The target is a bacterial MEKHLA domain-containing protein.

Target sequence: MPPSAPQTTLLARIDDCYRALSGHDLYCPDAIADRYHWLHAQAPYAILAHDASADPVFFYANRCALRCFKYSEDEMLALPSRLSAAPANRAERQRLLDAVAQRGIADGYSGQRVDKQGNRFVIHDGEVWQLGFGSSAGWGQAALFWPSPRHTVVLA

Starting binder: MKYRIVDEKTFPLYDLDGKVAHYVREVYVEYEDGSDKTPHIFYDAKTGEELTTLNPYIIVKERDERYNRHKRRYERWLRGEYYDD

This is the structural model for those sequences.
Amino acid sequence: MPPSAPQTTLLARIDDCYRALSGHDLYCPDAIADRYHWLHAQAPYAILAHDASADPVFFYANRCALRCFKYSEDEMLALPSRLSAAPANRAERQRLLDAVAQRGIADGYSGQRVDKQGNRFVIHDGEVWQLGFGSSAGWGQAALFWPSPRHTVVLA
Amino acid sequence: MKYRIVDEKTFPLYDLDGKVAHYVREVYVEYEDGSDKTPHIFYDAKTGEELTTLNPYIIVKERDERYNRHKRRYERWLRGEYYDD
């Protein structure tokens, strides 16, 4: 499904924050003409964002994220982000919080998430970054992750 | 340690309403020891003040390695190493 115009605008804002904090755009192959269509509909990695409220709710998820979490788009965009988390290692959580507080972005996270059915799945190379800063500017937090690699039997 | 600024640029960051939330000044620096960082200085667009409690910077080798790691993950996916629904 191609992204709507509002979803394309959201992705562009998320991507701009990522570049400002990481030094590169969200990964997209050079041959792709419509980068936001690819990131939304075709990328094999998940992109998510939630708002800055006291109980944050997702306002963006690409197709890969929907597949991993097994929610429909409407369900995911009404979901408090806390319901997608598995218990985290406290030291790793603190490392991520410290990096985000200091640099606005943290990377190198691997761990588990929980899908709609309560099943756990492993994510790799997770990153989290702030969407805006300061008293009037912070509007959320975004994340990306790669699903677990799986080997397929070539002939099966 | 001596350093030199080899380039800089400034660009806006927008909020969800399309208003400028920050101006970001990227400063490309070469240090005498051969290390390089790209400090990013964020300004609050409403007040014009620098956000001094946030100290983002990019280390060029780490940036390049992170981007290449994503590229390698995509190449694995193309070889069929992930499920695709």

All structures and effects on binding described here were computed by a model rather than measured.

## Round 1: Glu81 to His

Glu81, in a loop near the binder's C-terminus, only grazed the target's Pro149. Mutating it to His was predicted to weaken binding sharply. The model could no longer place the binder reliably, a result that so faint a contact did not explain.

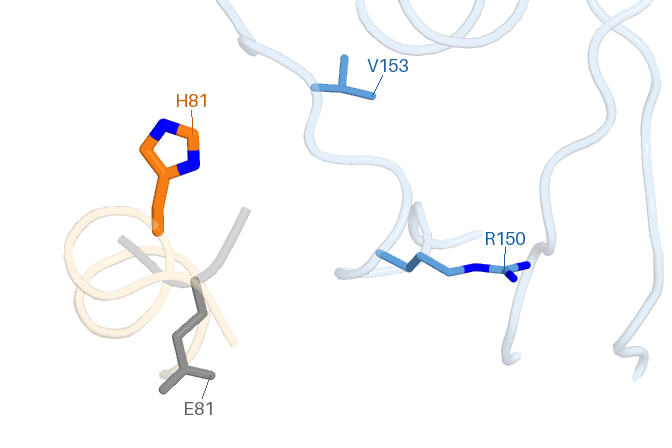
Glu81 to His near the target's Arg150 and Val153, with the old side chain in gray, the new one in orange and target residues in blue. Throughout, dashed lines are the polar contacts of just the one model drawn; the text goes by what most predictions agree on, which may be fewer bonds.

## Round 2: Thr38 to Ile

Thr38, in the binder's third strand, had no lasting contact with the target. Its mutation to Ile was predicted to improve binding, and this variant became the running best.

Ile38 also stayed clear of the target, while the binder's Arg73 and Tyr82 lost contact with the target's His124 and Pro149, respectively. The benefit may have been indirect, since Ile suits β-strands and could have steadied the binder's sheet.

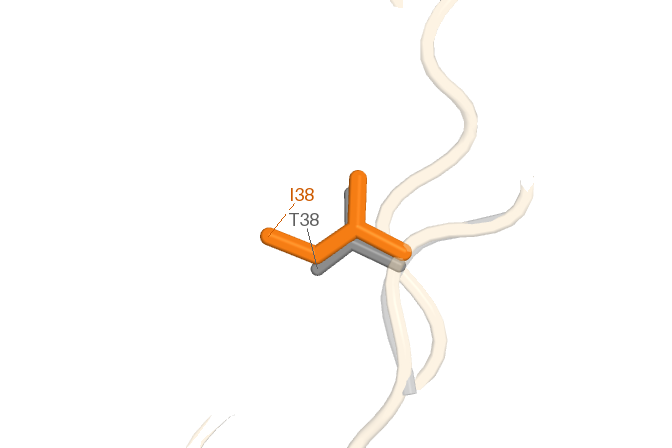
Thr38 to Ile, with no target residue near enough to draw.

## Round 3: Asp44 to Leu and Ile59 to Asp

The binder's Asp44, in the third strand, brushed the target's Ser136, and Ile59, in the fourth, brushed its Arg103. Together, the mutations were predicted to impair binding severely.

Neither new side chain engaged the target. Some contacts formed elsewhere, but the binder's Phe11 and His40 both let go of the target's Ala20. Exchanging charged and hydrophobic residues may have disturbed the sheet that presented them.

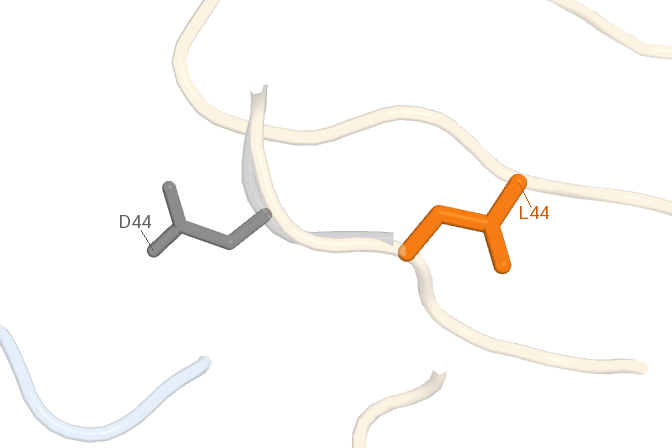
Asp44 to Leu, with the old binder laid onto the new pose and no target residue in range.

## Round 4: Phe11 to Tyr and Arg69 to Leu

Phe11, in the binder's first strand, rested on the target's Ala20, while Arg69, in the helix, formed salt bridges with the target's Asp107 and Asp125. The pair was predicted to weaken binding greatly.

No dependable binding mode emerged. Leu cannot pair with acidic side chains, and Tyr added a hydroxyl at a nonpolar contact, so either mutation could have been responsible.

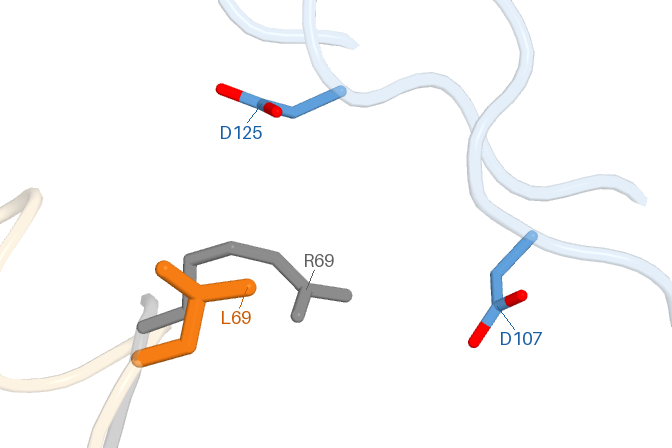
Arg69 to Leu beside the target's Asp107 and Asp125.

## Round 5: Arg63 to Asn and Tyr74 to Val

In the binder's helix, Arg63 lay against the target's Gly23 and His24, and Tyr74 nestled among its Tyr27, Pro29, Trp38, Pro44 and Trp146. Predicted binding was far weaker with these two mutations.

The binder's placement became uncertain. Val is probably too small to fill that cluster of aromatic rings and prolines, though the shorter side chain at 63 could also have contributed.

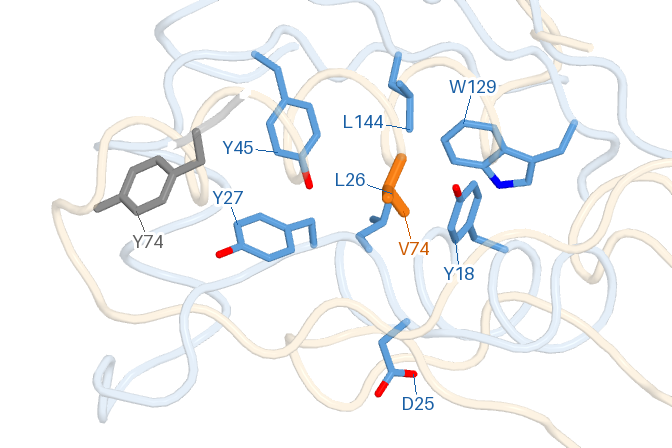
Tyr74 to Val, laid onto the earlier pose, near target residues including Tyr18, Tyr27, Trp129 and Leu144.

## Round 6: Leu13 to Glu

Leu13, in the binder's first strand, touched the target's Asp16 and Ala20. Glu here was predicted to impair binding substantially.

The new side chain lay against the target's Gly132 and Phe133 instead, hydrogen-bonding to the Phe133 backbone. The binder's His22 lost its own bond to that backbone, and its Phe42 left the target's Leu21. A negative charge probably fitted poorly at a largely nonpolar site next to Asp16, and the new bond merely replaced an existing one.

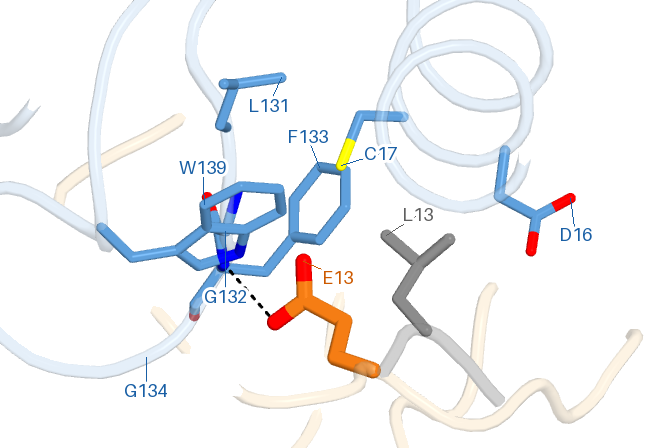
Leu13 to Glu among target residues including Asp16, Gly132 and Phe133.

## Round 7: His22 to Lys

From the second strand, the binder's His22 both leaned on the target's Phe133 and hydrogen-bonded to its backbone. The mutation to Lys was predicted to weaken binding drastically.

The model found no convincing arrangement for the complex. Lys can donate hydrogen bonds, but its flexible, charged chain was probably a poor substitute for a compact ring that made both contacts at once.

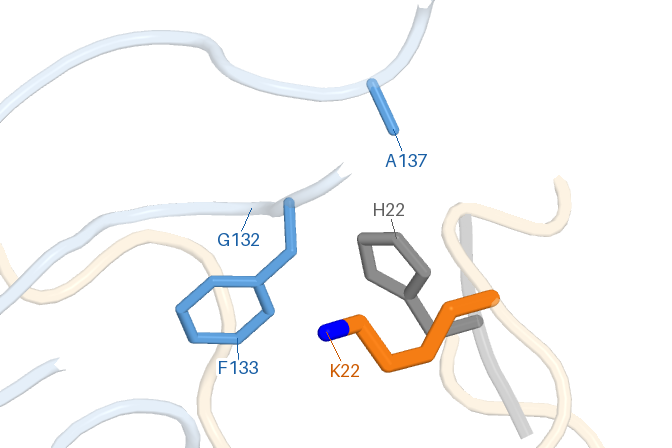
His22 to Lys, laid onto the earlier pose, beside the target's Gly132, Phe133 and Ala137.

## Round 8: Leu54 to Phe and Arg69 to Gln

The binder's Leu54, in a loop, contacted the target's Arg103 and Phe133, and Arg69 paired with its Asp107 and Asp125. This combination was predicted to impair binding heavily.

The binder shifted, leaving neither new residue in steady contact and breaking the backbone hydrogen bond between its Asn55 and the target's Gln102. As in round 4, losing the charge at 69 was a plausible cause, but the bulkier Phe could equally have upset the fit.

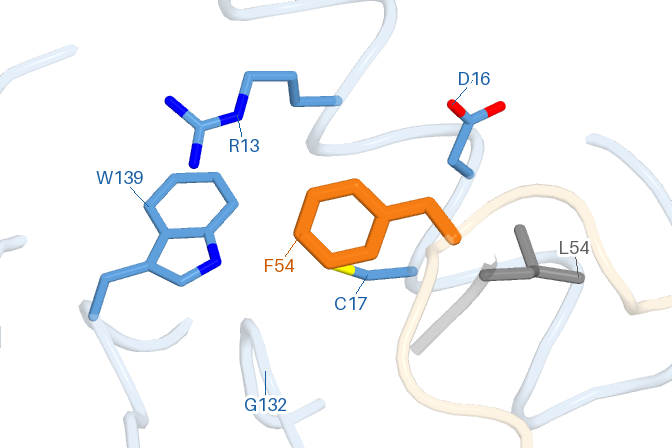
Leu54 to Phe, with the old binder laid onto the new pose, near target residues including Arg13, Asp16 and Trp139.

## Round 9: Phe42 to Arg

Phe42, in the binder's third strand, sat against the target's hydrophobic Leu21 and Phe133. Replacing it with Arg was predicted to weaken binding by a wide margin.

Arg42 still reached Phe133 but not Leu21. Nearby contacts reshuffled, with the binder's Phe11 moving from the target's Ala20 to Arg19 and its Leu51 leaving Phe133. This greasy patch likely offered little to compensate for burying a charge.

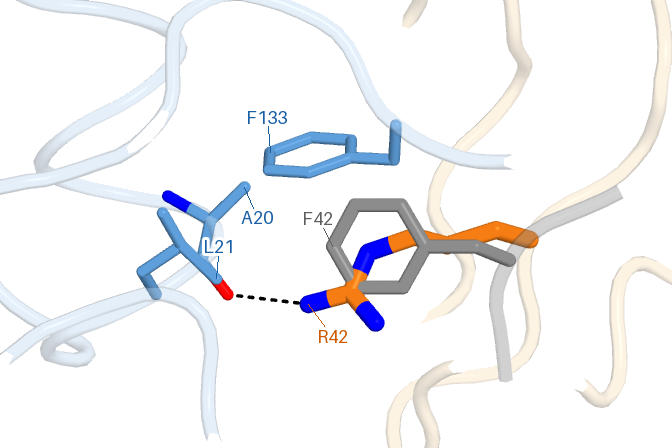
Phe42 to Arg beside the target's Ala20, Leu21 and Phe133.

## Round 10: Asp15 to Tyr

Asp15, in the loop after the binder's first strand, made a hydrogen bond through its backbone to the target's Arg13. With Tyr in its place, predicted binding weakened dramatically.

The binder had no well-defined position on the target. A backbone bond does not require a particular side chain, so the trouble may have been loop shape, as Asp often stabilizes tight turns. Losing a negative charge near Arg13 could also have mattered.

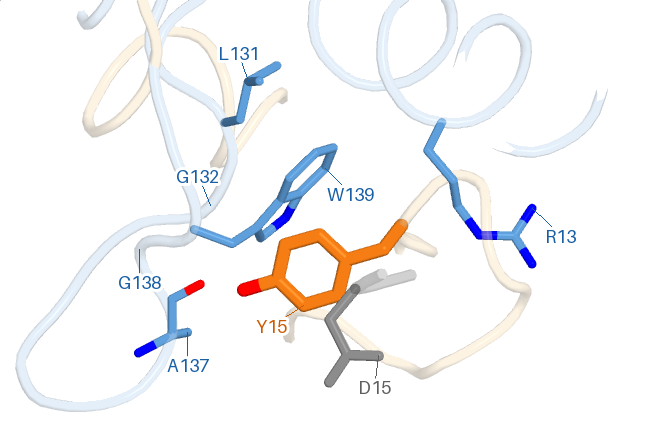
Asp15 to Tyr, laid onto the earlier pose, near target residues including Arg13, Leu131 and Trp139.

## Round 11: Arg63 to Tyr

This round changed only the binder's Arg63, which lay along the target's Gly23 and His24. Tyr was predicted to impair binding strongly.

The binder moved, and Tyr63 made no consistent contact. Among the losses were the salt bridge from the binder's Glu26 to the target's Arg19 and the backbone bond from its Asn55 to Gln102. Arg's combination of reach, flexibility and charge may have suited this target loop better than a rigid ring.

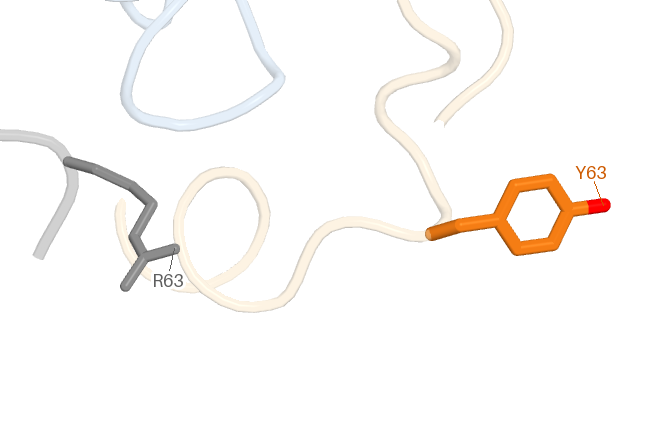
Arg63 to Tyr, with the old binder laid onto the new pose and no target residue close enough to show.

## Round 12: Leu13 to Tyr and His40 to Phe

The binder's Leu13 touched the target's Asp16 and Ala20, while His40, in the third strand, touched Ala20 and hydrogen-bonded to its backbone. These mutations were predicted to weaken binding considerably.

No trustworthy model of the complex resulted. Phe cannot make the side-chain hydrogen bond that His did, and Tyr may have crowded position 13, but the two effects could not be separated.

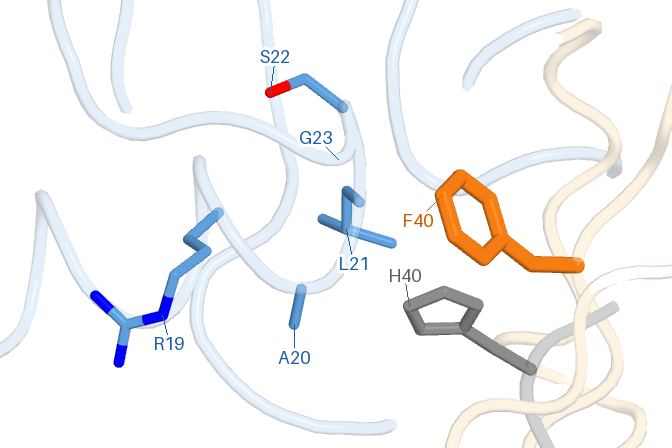
His40 to Phe beside the target's Arg19, Ala20, Leu21, Ser22 and Gly23.

## Round 13: Leu13 to Trp and Arg63 to Val

Here the binder gave up Leu13, next to the target's Asp16 and Ala20, along with Arg63, next to its Gly23 and His24. The prediction was a major weakening of binding.

Again the binder's position was unresolved. Trp may have been too bulky and Val too short. Taken with the Glu and Tyr variants, the result suggested that position 13 preferred a medium-sized nonpolar residue, although only Glu was tested alone.

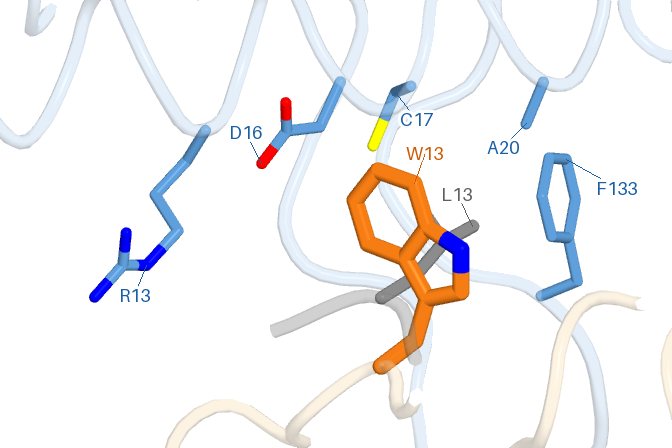
Leu13 to Trp, laid onto the earlier pose, among target residues including Asp16, Ala20 and Phe133.

## Round 14: Lys71 to Ala

Lys71, in the binder's helix, lay against the target's Tyr27. Trimming it to Ala was predicted to impair binding markedly.

Ala71 still touched Tyr27, but farther away the binder's Phe11 and Leu51 lost the target's Ala20 and Phe133, respectively. The long Lys chain may have covered the Tyr ring better, though the contacts did not account for so large an effect.

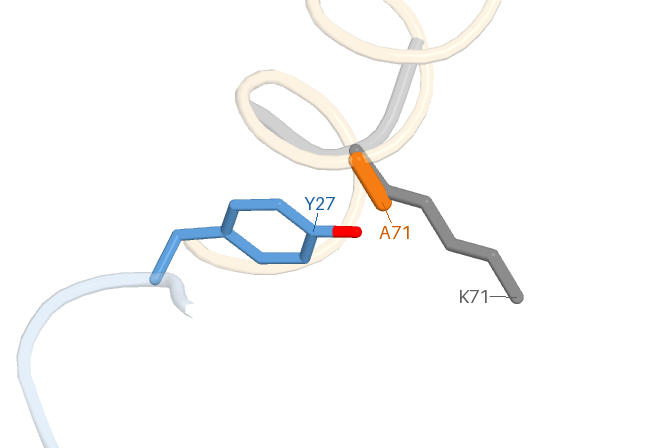
Lys71 to Ala beside the target's Tyr27.

## Round 15: Phe11 to Leu

The binder's Phe11, resting on the target's Ala20, was now mutated by itself. Leu was predicted to weaken binding steeply.

The model could not settle on how the proteins met. Hydrophobicity alone was apparently not enough, and the flat Phe ring may have been needed to cover the small Ala side chain or to support the binder's own fold.

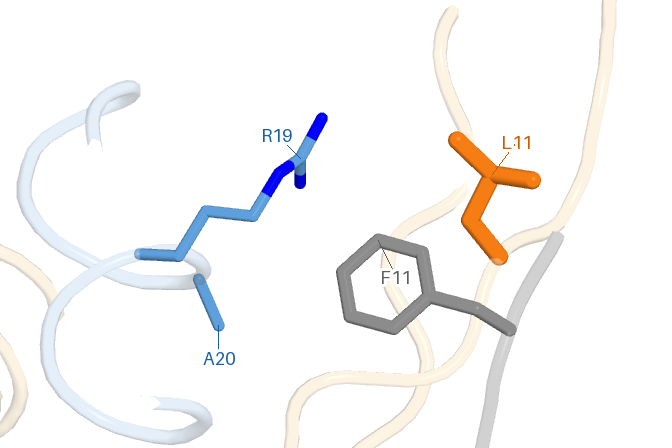
Phe11 to Leu, laid onto the earlier pose, beside the target's Arg19 and Ala20.

## Round 16: Pro56 to Arg and Tyr57 to Phe

In the binder's fourth strand, Pro56 skimmed the target's Gln102 and Arg103, and Tyr57 lay against Arg103. The double mutation was predicted to strengthen binding, and it was carried forward with Ile38 as the running best.

Arg56 reached the target's Leu21 and hydrogen-bonded to the Arg103 backbone, whereas Phe57 had no persistent contact. The binder's Phe11 gained the target's Arg19 and its Tyr82 regained Pro149, although Leu51 left Phe133 and the Asn55 bond to Gln102 disappeared. Arg's long nonpolar stem and polar tip plausibly suited this site, but neither mutation was tested alone.

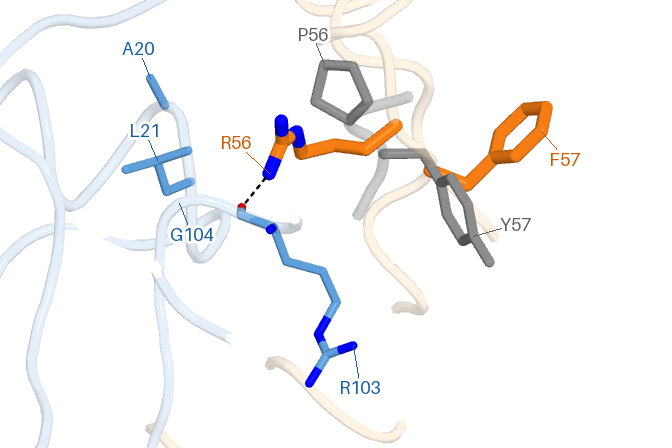
Pro56 to Arg and Tyr57 to Phe, with the old binder laid onto the new pose, near the target's Ala20, Leu21, Arg103 and Gly104.

## Round 17: Arg63 to Phe and Tyr67 to His

In the binder's helix, Arg63 touched the target's Gly23 and His24, and Tyr67 touched its His24 and Tyr27. The mutations were predicted to impair binding severely.

Both new residues kept those partners, and the only contact lost was between the binder's His70 and the target's Leu144. That left the size of the drop largely unexplained, though removing Arg's charge or shrinking the ring at 67 could have played a part.

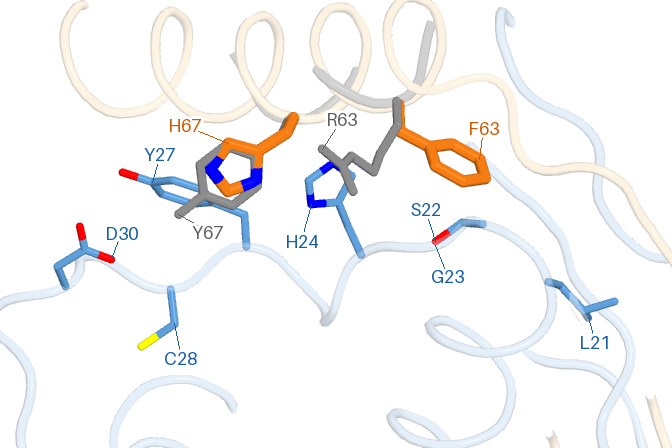
Arg63 to Phe and Tyr67 to His near target residues including Gly23, His24 and Tyr27.

## What the target wanted

The best design overall came from round 16 and carried Thr38 to Ile, Pro56 to Arg and Tyr57 to Phe. It was predicted to bind far more strongly than the starting binder, with a confidently modelled interface.

Final binder: MKYRIVDEKTFPLYDLDGKVAHYVREVYVEYEDGSDKIPHIFYDAKTGEELTTLNRFIIVKERDERYNRHKRRYERWLRGEYYDD

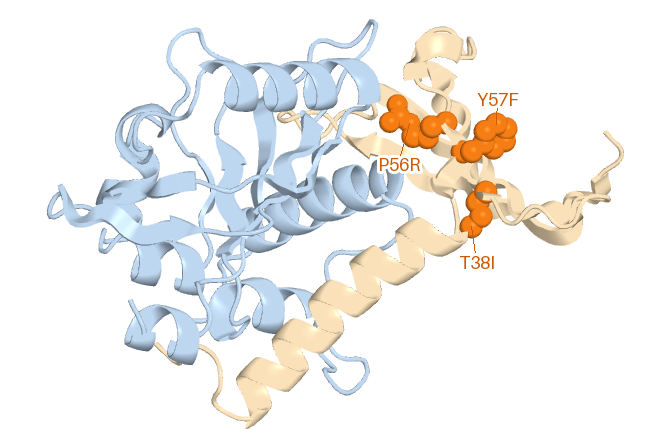
The final complex, with the target in pale blue, the binder in pale orange and side chains that differ from the start as orange spheres.

On the binder's sheet, the predictions favored nonpolar cover for the target's Ala20 and Phe133, from aromatic Phe11 and Phe42 and medium-sized Leu13. They also favored hydrogen bonds to the target's backbone, from His22 to Phe133 and, less certainly, from His40 to Ala20 and Arg56 to Arg103. Asp15 was preferred in its loop, and Ile38 helped without touching the target.

On the helix, the predictions favored long, basic side chains at 63 and 71, against the target's His24 and Tyr27. Evidence from paired mutations also pointed to keeping Arg69 near the target's acidic Asp107, Tyr67 against His24 and Tyr27, and a large aromatic at 74 in the cluster around Trp38 and Pro44.

The changes to avoid, by these predictions, were charges at binder positions 13 and 42, replacing the hydrogen-bonding histidines, and swapping the helix's long or aromatic contact residues for small ones. Even a lightly engaged residue such as Glu81 was not necessarily free to change.